# Nanobody substitutions against a carboxymuconolactone decarboxylase-like domain-containing protein

Target, a carboxymuconolactone decarboxylase-like domain-containing protein: MESLKEISPDFARYLIEFPFGDIYARPGLDLRQREIATIAALTALGNARPQLEVHIAAGLNVGLSQQEIIEIVMQMAVYAGFPAAINGLNAAKTVFDRHPTS

Starting nanobody (VHH), numbered sequentially along the chain: QVKLEESGGGLVQAGGSLRLSCAASERIDDAVSDAWFRQAPGAEREFVAVIYKLYGATYYADSVKGRFTISRDNAKVTVYLQMNNLKREDTAVYFCAVSLIFGKFDNPENYAYWGQGTQVTVSS

In silico complex, binder last:
């Protein structure tokens, strides 16, 4: 991924400060719960596959299981339709292939 | 096991510059961010700078903003900290760290891998 700092240093700073410095740090949800919500939202949007893959990997690293991620993505078929859910499952498979389970 | 190794520390006069490097022993595919922390004698480890893999977004502690630049060379699996206009207050051991999660970037507990540290000493 290209450096956003070269194009817009202020926007790159805001991208860190607000989502991860402020929103994710609020005590109302833990990081597992944050990544559940993020994976769901990115799956439903359907146009953010690079971000979805990054957050699926982060989800595994905060303790979500592969099965939990599959359930989150499948649930989006209800709200965003089967094409978005299928694309989300394909993104998850790409990440899982890099994350051999024990 | 992934190992991080810092280099480039040393003694420098106030107003001078140093460039720190942090090399990983292997590529960390699900790394979210790379960061620099520092620790002065008798103090707690404090955040210096972070760079995110996603979009290359960066953030700096107020005390170093405008003087330090974090960057990453993806081809070499290496993270850099360019430190300009160094002050005596910058004297510390500098640590690189890698996070696999989107936790708060200035909390050391959110980093999975740490280097051993490199000493930076700024003299008058």
């Amino acid at each position: 991924m290209e450096s956003l700092k070269e194009i817009s240093p202020d926007f790159a700073r805001y991208l860190i400060e607000f989502p991860f410095g402020d929103i994710y740090a609020r005590p109302g949800l833990d990081l597992r719960q944050r990544e559940i919500a993020t994976i769901a939202a990115l799956t439903a949007l359907g146009n953010a596959r690079p971000q979805l893959e990054v957050h699926i990997a982060a989800g595994l690293n905060v303790g979500l299981s592969q099965q939990e991620i599959i359930e989150i993505v499948m649930q989006m078929a209800v709200y965003a339709g089967f094409p978005a859910a299928i694309n989300g499952l394909n993104a998850a498979k790409t990440v899982f292939d890099r994350h051999p389970t024990s | 096991q992934v190992k991080l190794e810092e280099s480039g520390g040393g003694l420098v006069q106030a107003g001078g510059s140093l460039r720190l490097s942090c090399a990983a022993s292997e590529r960390i595919d699900d790394a979210v961010s790379d960061a620099w922390f520092r620790q002065a004698p008798g103090a707690e480890r404090e955040f210096v700078a972070v760079i995110y893999k996603l979009y290359g977004a960066t953030y700096y502690a107020d005390s170093v903003k405008g003087r330090f630049t974090i960057s990453r060379d993806n081809a070499k699996v290496t993270v850099y900290l360019q430190m300009n206009n160094l002050k005596r207050e910058d004297t510390a051991v500098y640590f690189c760290a890698v996070s696999l999660i989107f936790g708060k970037f200035d909390n050391p507990e959110n980093y999975a891998y740490w280097g051993q540290g490199t000493q930076v000493t700024v003299s008058s």

All structures and binding effects described here are computed predictions rather than measurements.

## Round 1: V32I/Y59L

V32I/Y59L is predicted to strengthen binding, and the pair is carried forward. In CDR1, Val32 only grazes target Ala58, and the longer Ile32 brushes target Val54 as well. In CDR2, Leu59 keeps the tyrosine's contacts with target Arg13 and Glu17 but loses Ile16, as does binder Phe105. These small shifts do not explain the gain, and neither substitution can be credited alone.

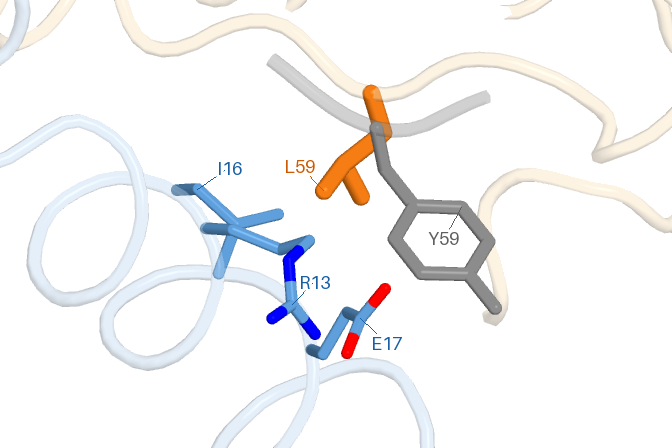
Y59L beside target Arg13, Ile16 and Glu17, with the old side chain in gray, the new one in orange and target residues in blue. These views use one predicted model apiece and draw its polar contacts as dashes; the description keeps to bonds found in a majority of the models.

## Round 2: D30E/F105L

D30E/F105L is a poorer predicted binder than the best design so far and is dropped. Asp30 in CDR1 hydrogen-bonds to target Asn61, and Phe105 in CDR3 rests against target Gly21. The variant cannot be placed reliably, so it is unclear whether the longer acid or the loss of the ring is responsible.

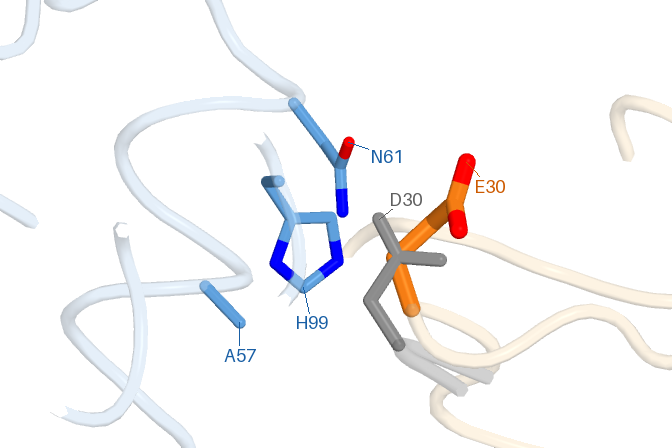
D30E near target Ala57, Asn61 and His99.

## Round 3: L59Y/F102G

L59Y/F102G is predicted to weaken binding greatly and is discarded. No dependable pose emerges. Phe102 in CDR3 normally fills a largely hydrophobic pocket lined by target Phe20, Tyr24, Val54, His55 and Ala58, which glycine would leave empty. That probably matters more than restoring the original Tyr59, although the effects are not separated.

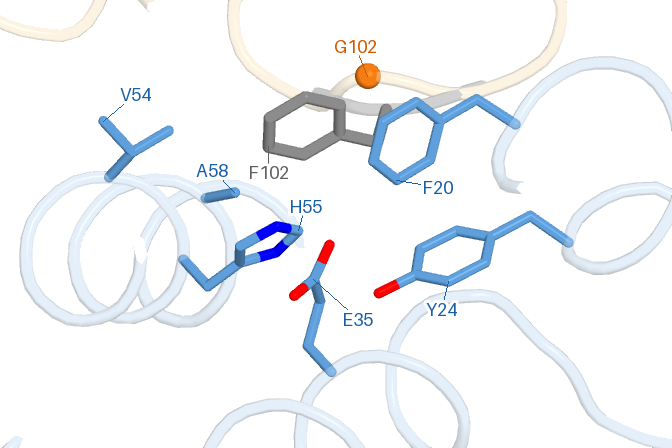
F102G, laid onto the earlier design's pose, among target Phe20, Tyr24, Glu35, Val54, His55 and Ala58.

## Round 4: Y52Q

Y52Q leaves predicted binding essentially unchanged and is not adopted. Gln52 in CDR2 lies against target Ile16 as the tyrosine does, suggesting that this contact needs no ring. Binder Leu100 gains a backbone hydrogen bond to target Asn61, and binder Phe105 regains target Ile16, without net benefit.

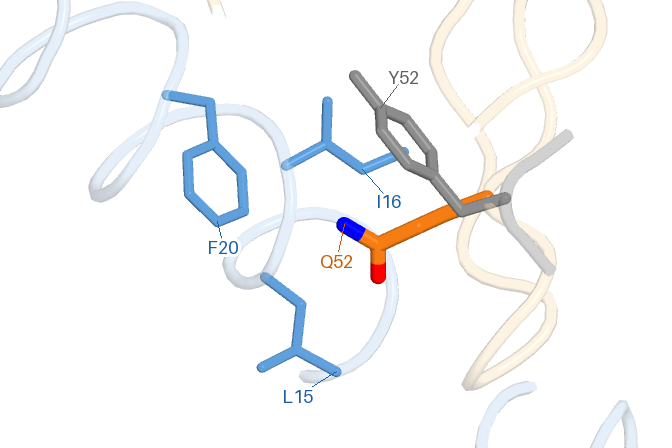
Y52Q beside target Leu15, Ile16 and Phe20.

## Round 5: F102H

With F102H, the nanobody is a poorer predicted binder, so Phe102 stays. His102 still meets target Phe20, Tyr24 and His55 and adds a hydrogen bond to Glu35, but loses Val54 and Ala58. Binder Asp30 also picks up target His99. The new hydrogen bond may not repay the cost of burying a polar ring among nonpolar surfaces.

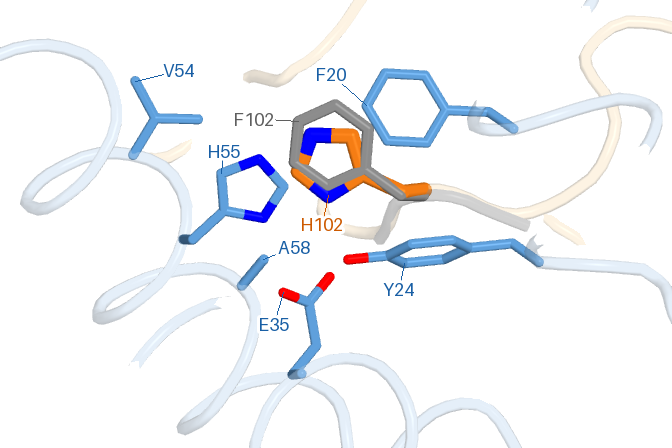
F102H among target Phe20, Tyr24, Glu35, Val54, His55 and Ala58.

## Round 6: D30E/L59N

D30E/L59N is a much poorer predicted binder and is set aside. With no trustworthy pose, the fate of the Asp30 bond to target Asn61 and of the Leu59 packing on target Arg13 and Glu17 is unknown. Both variants containing Glu30 fare badly, hinting that the acid's length matters, but each carries another substitution.

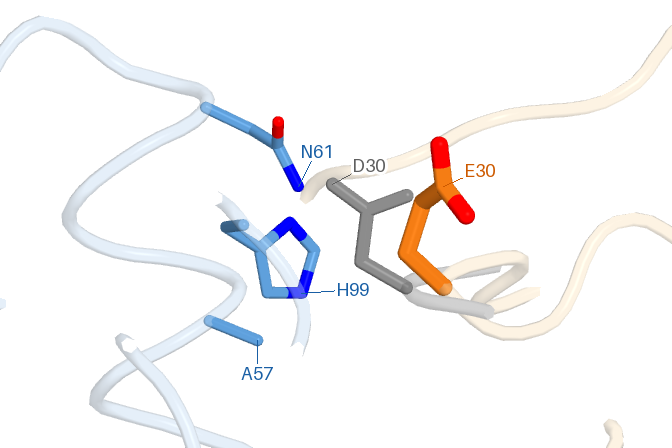
D30E with target Ala57, Asn61 and His99.

## Round 7: L54V/G103Y

L54V/G103Y is predicted to weaken binding and is not kept. Leu54 in CDR2 has no stable contact, whereas its valine replacement touches the target's own Val54. Gly103 in CDR3 only skims target Phe20 and Leu31, while Tyr103 lies against Tyr24, Ala25 and Leu31. Binder Asp30 also reaches target His99. The added contacts do not explain the loss; the loop may need glycine's flexibility.

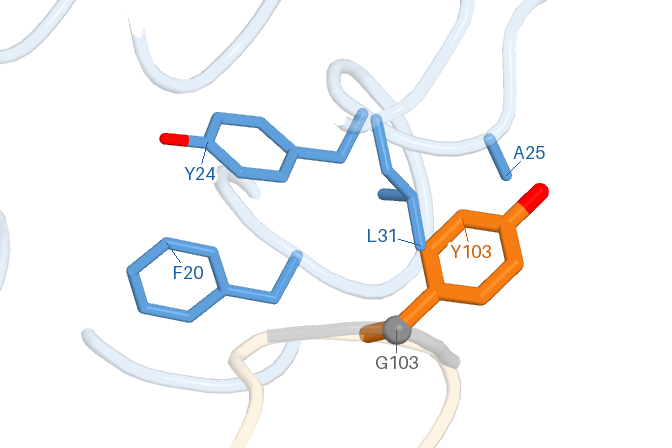
G103Y near target Phe20, Tyr24, Ala25 and Leu31.

## Round 8: F102Y

F102Y alone is predicted to weaken binding sharply and is rejected. The variant has no reliable pose. Tyrosine adds only a hydroxyl, so the pocket around target Phe20, Tyr24 and His55 probably cannot accept a longer ring with a polar tip.

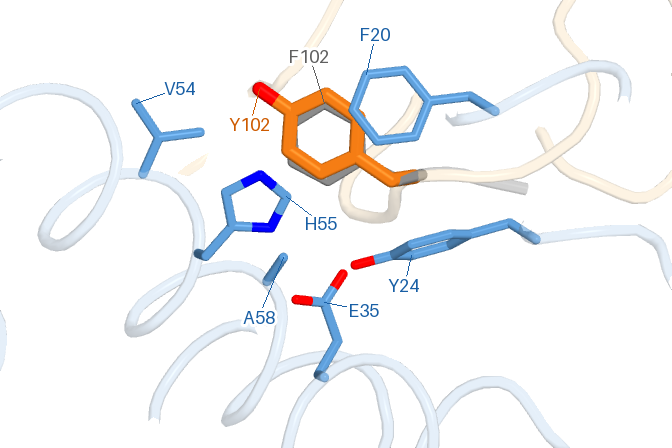
F102Y among target Phe20, Tyr24, Glu35, Val54, His55 and Ala58.

## Round 9: Y55H/F102Y

Y55H/F102Y is a poorer predicted binder than the best design so far, which is retained. Tyr55 in CDR2 covers target Leu4 and Leu15 and hydrogen-bonds to Gln51, but the variant's placement is too uncertain to show what histidine preserves. Tyr102 is unfavorable by itself and could account for the loss, so little can be concluded about His55 in the binder.

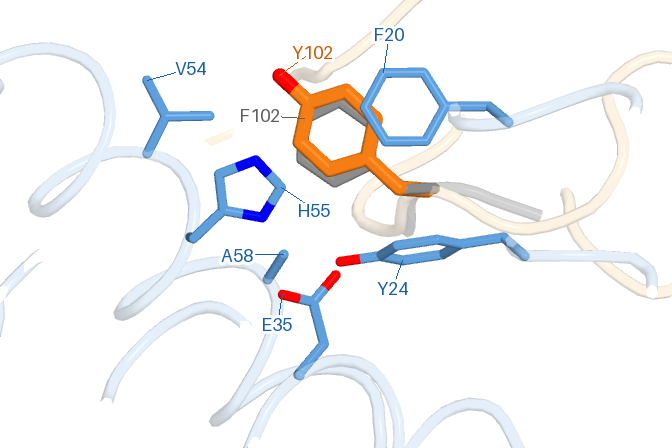
F102Y with target Phe20, Tyr24, Glu35, Val54, His55 and Ala58.

## Round 10: Y55L/F102L

Y55L/F102L is predicted to weaken binding, and neither leucine is carried forward. Leu55 keeps target Leu4 and Leu15 and adds Ala12, but cannot hydrogen-bond to Gln51. Leu102 retains target Phe20, Tyr24 and His55 while losing Val54 and Ala58. Binder Leu100 gains a backbone hydrogen bond to target Asn61. Branched leucine may fit the pocket less well, though either substitution could be responsible.

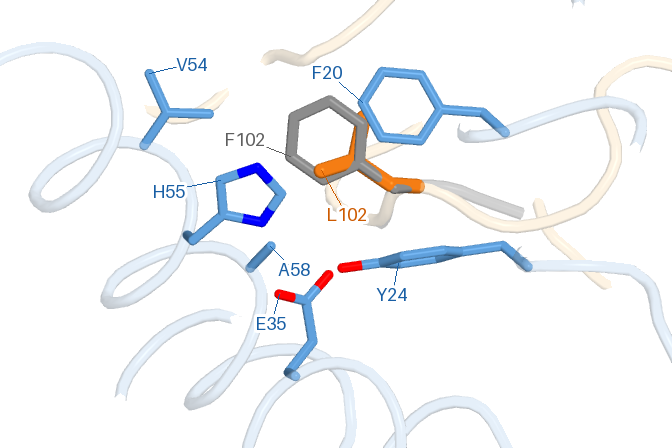
F102L among target Phe20, Tyr24, Glu35, Val54, His55 and Ala58.

## Round 11: Y55F

Y55F makes no appreciable difference to predicted binding, and Tyr55 stays. Phe55 still covers target Leu4 and Leu15 but lacks the hydrogen bond to Gln51, while binder Asp30 gains contact with target His99. The hydroxyl therefore appears dispensable.

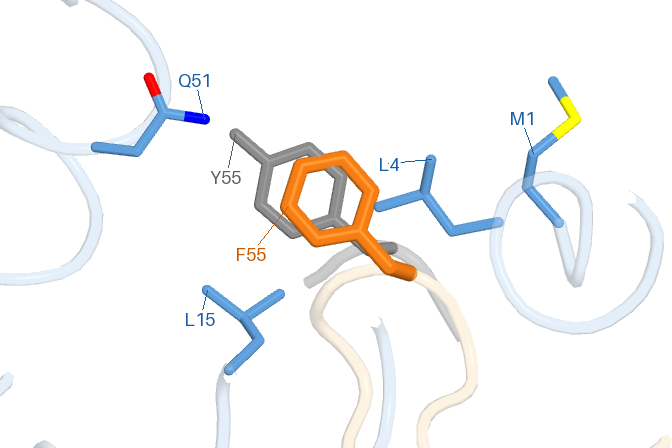
Y55F beside target Met1, Leu4, Leu15 and Gln51.

## Round 12: S33V

S33V yields a better predicted binder and becomes the best design so far. Ser33 in CDR1 makes no persistent contact, whereas Val33 sits against target Phe20. Binder Ile32 now reaches Phe20 too, binder Val50 meets target Ile16, and binder Asp30 forms a salt bridge with target Arg98. A small nonpolar side chain probably suits this aromatic surface better than a hydroxyl and helps seat the neighboring residues.

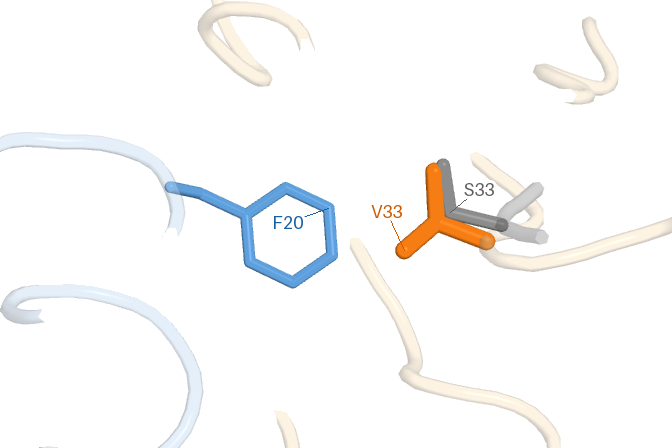
S33V next to target Phe20.

## Round 13: A57N/F102M

A57N/F102M is predicted to strengthen binding, and both substitutions are kept. In CDR2, Asn57 preserves the alanine's contacts with target Ala12 and Ile16, adds Leu15, and hydrogen-bonds to the Ala12 backbone. Met102 keeps target Phe20, Tyr24 and His55, trading Val54 and Ala58 for Pro19. Flexible, nonpolar methionine may adapt to the pocket better than histidine or leucine, which lose the same contacts. The gain could equally come from Asn57.

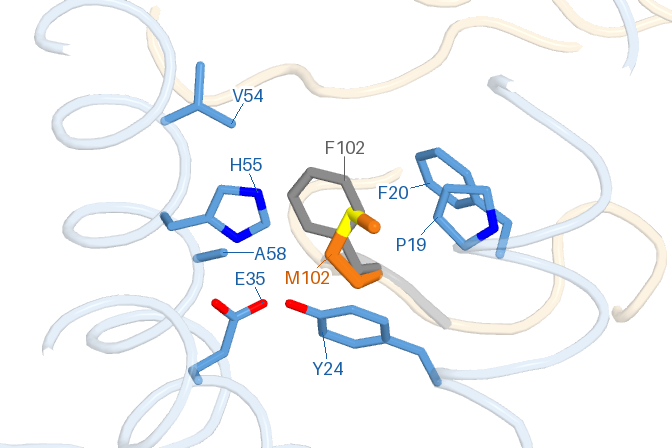
F102M among target Pro19, Phe20, Tyr24, Glu35, Val54, His55 and Ala58.

## Round 14: L59Y/M102P

L59Y/M102P is a far poorer predicted binder and is discarded. It has no dependable pose. Proline lacks methionine's reach toward target Pro19, Phe20, Tyr24 and His55, and may distort CDR3. Tyr59 also replaces a leucine that now touches target Arg13, Ile16 and Glu17, so the blame cannot be divided.

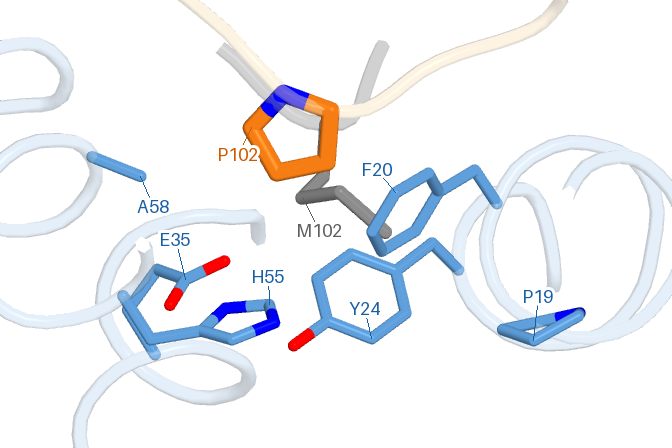
M102P among target Pro19, Phe20, Tyr24, Glu35, His55 and Ala58.

## Round 15: K104R/F105I

K104R/F105I is a better predicted binder and becomes the best design so far. In CDR3, Arg104 keeps the lysine's contact with target Ala25 and adds a hydrogen bond to the Gly21 backbone. Ile105 gives up the phenylalanine's contact with Gly21 but stays on target Ile16 and Phe20. The smaller side chain may leave room for arginine to reach the backbone, although neither substitution is tested alone.

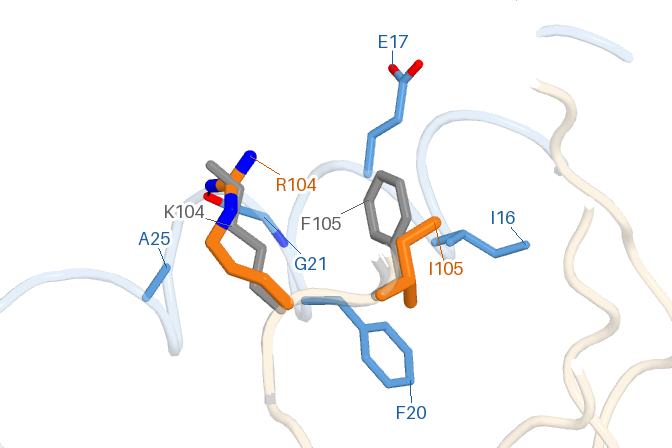
K104R/F105I near target Ile16, Glu17, Phe20, Gly21 and Ala25.

## Round 16: D30N/N57P

D30N/N57P is predicted to weaken binding greatly and is dropped. The variant cannot be positioned with confidence. Asp30 touches target Ala57, hydrogen-bonds to Asn61 and His99, and pairs with Arg98 in a salt bridge that neutral asparagine cannot form. Proline cannot supply the hydrogen bond from binder Asn57 to the target Ala12 backbone. Either loss could contribute.

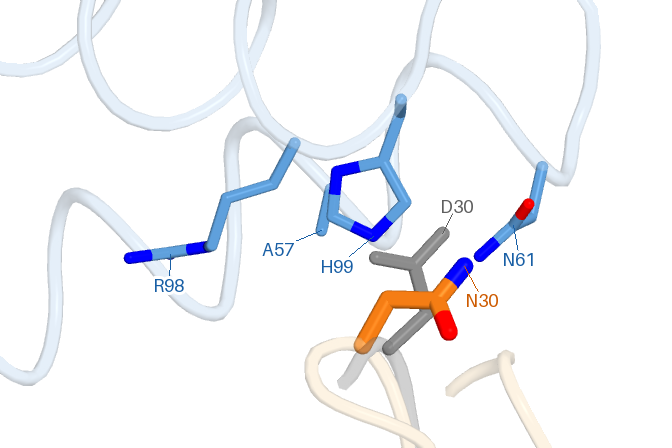
D30N near target Ala57, Asn61, Arg98 and His99.

## Final design

The best design overall comes from round 15 and carries V32I/S33V/A57N/Y59L/F102M/K104R/F105I. It is a far better predicted binder than the starting nanobody, and its interface is modelled with confidence.

Final sequence: QVKLEESGGGLVQAGGSLRLSCAASERIDDAIVDAWFRQAPGAEREFVAVIYKLYGNTLYADSVKGRFTISRDNAKVTVYLQMNNLKREDTAVYFCAVSLIMGRIDNPENYAYWGQGTQVTVSS

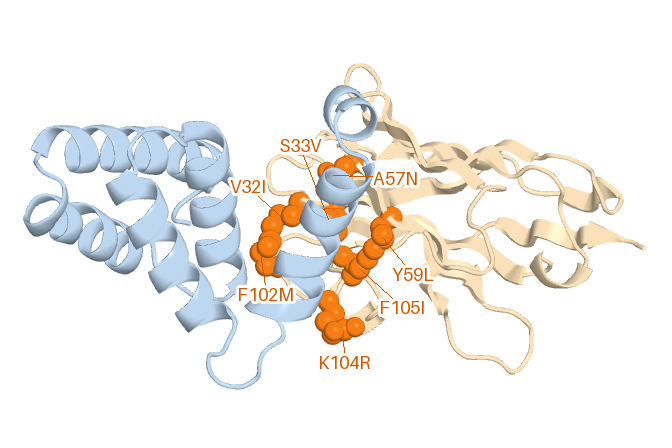
The whole final complex, with the target in pale blue, the binder in pale orange and side chains that differ from the start as orange spheres.

## What the target wants from a binder

The predictions favor nonpolar cover over target Ile16 and Phe20, supplied by binder Ile32, Val33, Val50, Tyr52, Leu59 and Ile105. Of these, only Val33 shows a predicted benefit in isolation. Binder position 102 suits methionine or phenylalanine in the pocket formed by target Phe20, Tyr24 and His55. Binder Leu100 and Ile101 extend the packing to target Asn61, with Ile101 also reaching Leu31 and Val62.

Around this core, the favored polar residues are Asp30, facing target Asn61, Arg98 and His99, and Asn57 and Arg104, which bond to the target backbone at Ala12 and Gly21. Binder position 52 tolerates glutamine, and position 55 accepts either tyrosine or phenylalanine against target Leu15.

The predictions argue most directly against histidine or tyrosine at binder position 102. Paired substitutions also advise caution with glycine, proline or leucine there, with replacing Asp30, and with Pro57, Asn59, Tyr59 or Tyr103. Extra contacts alone do not ensure stronger predicted binding.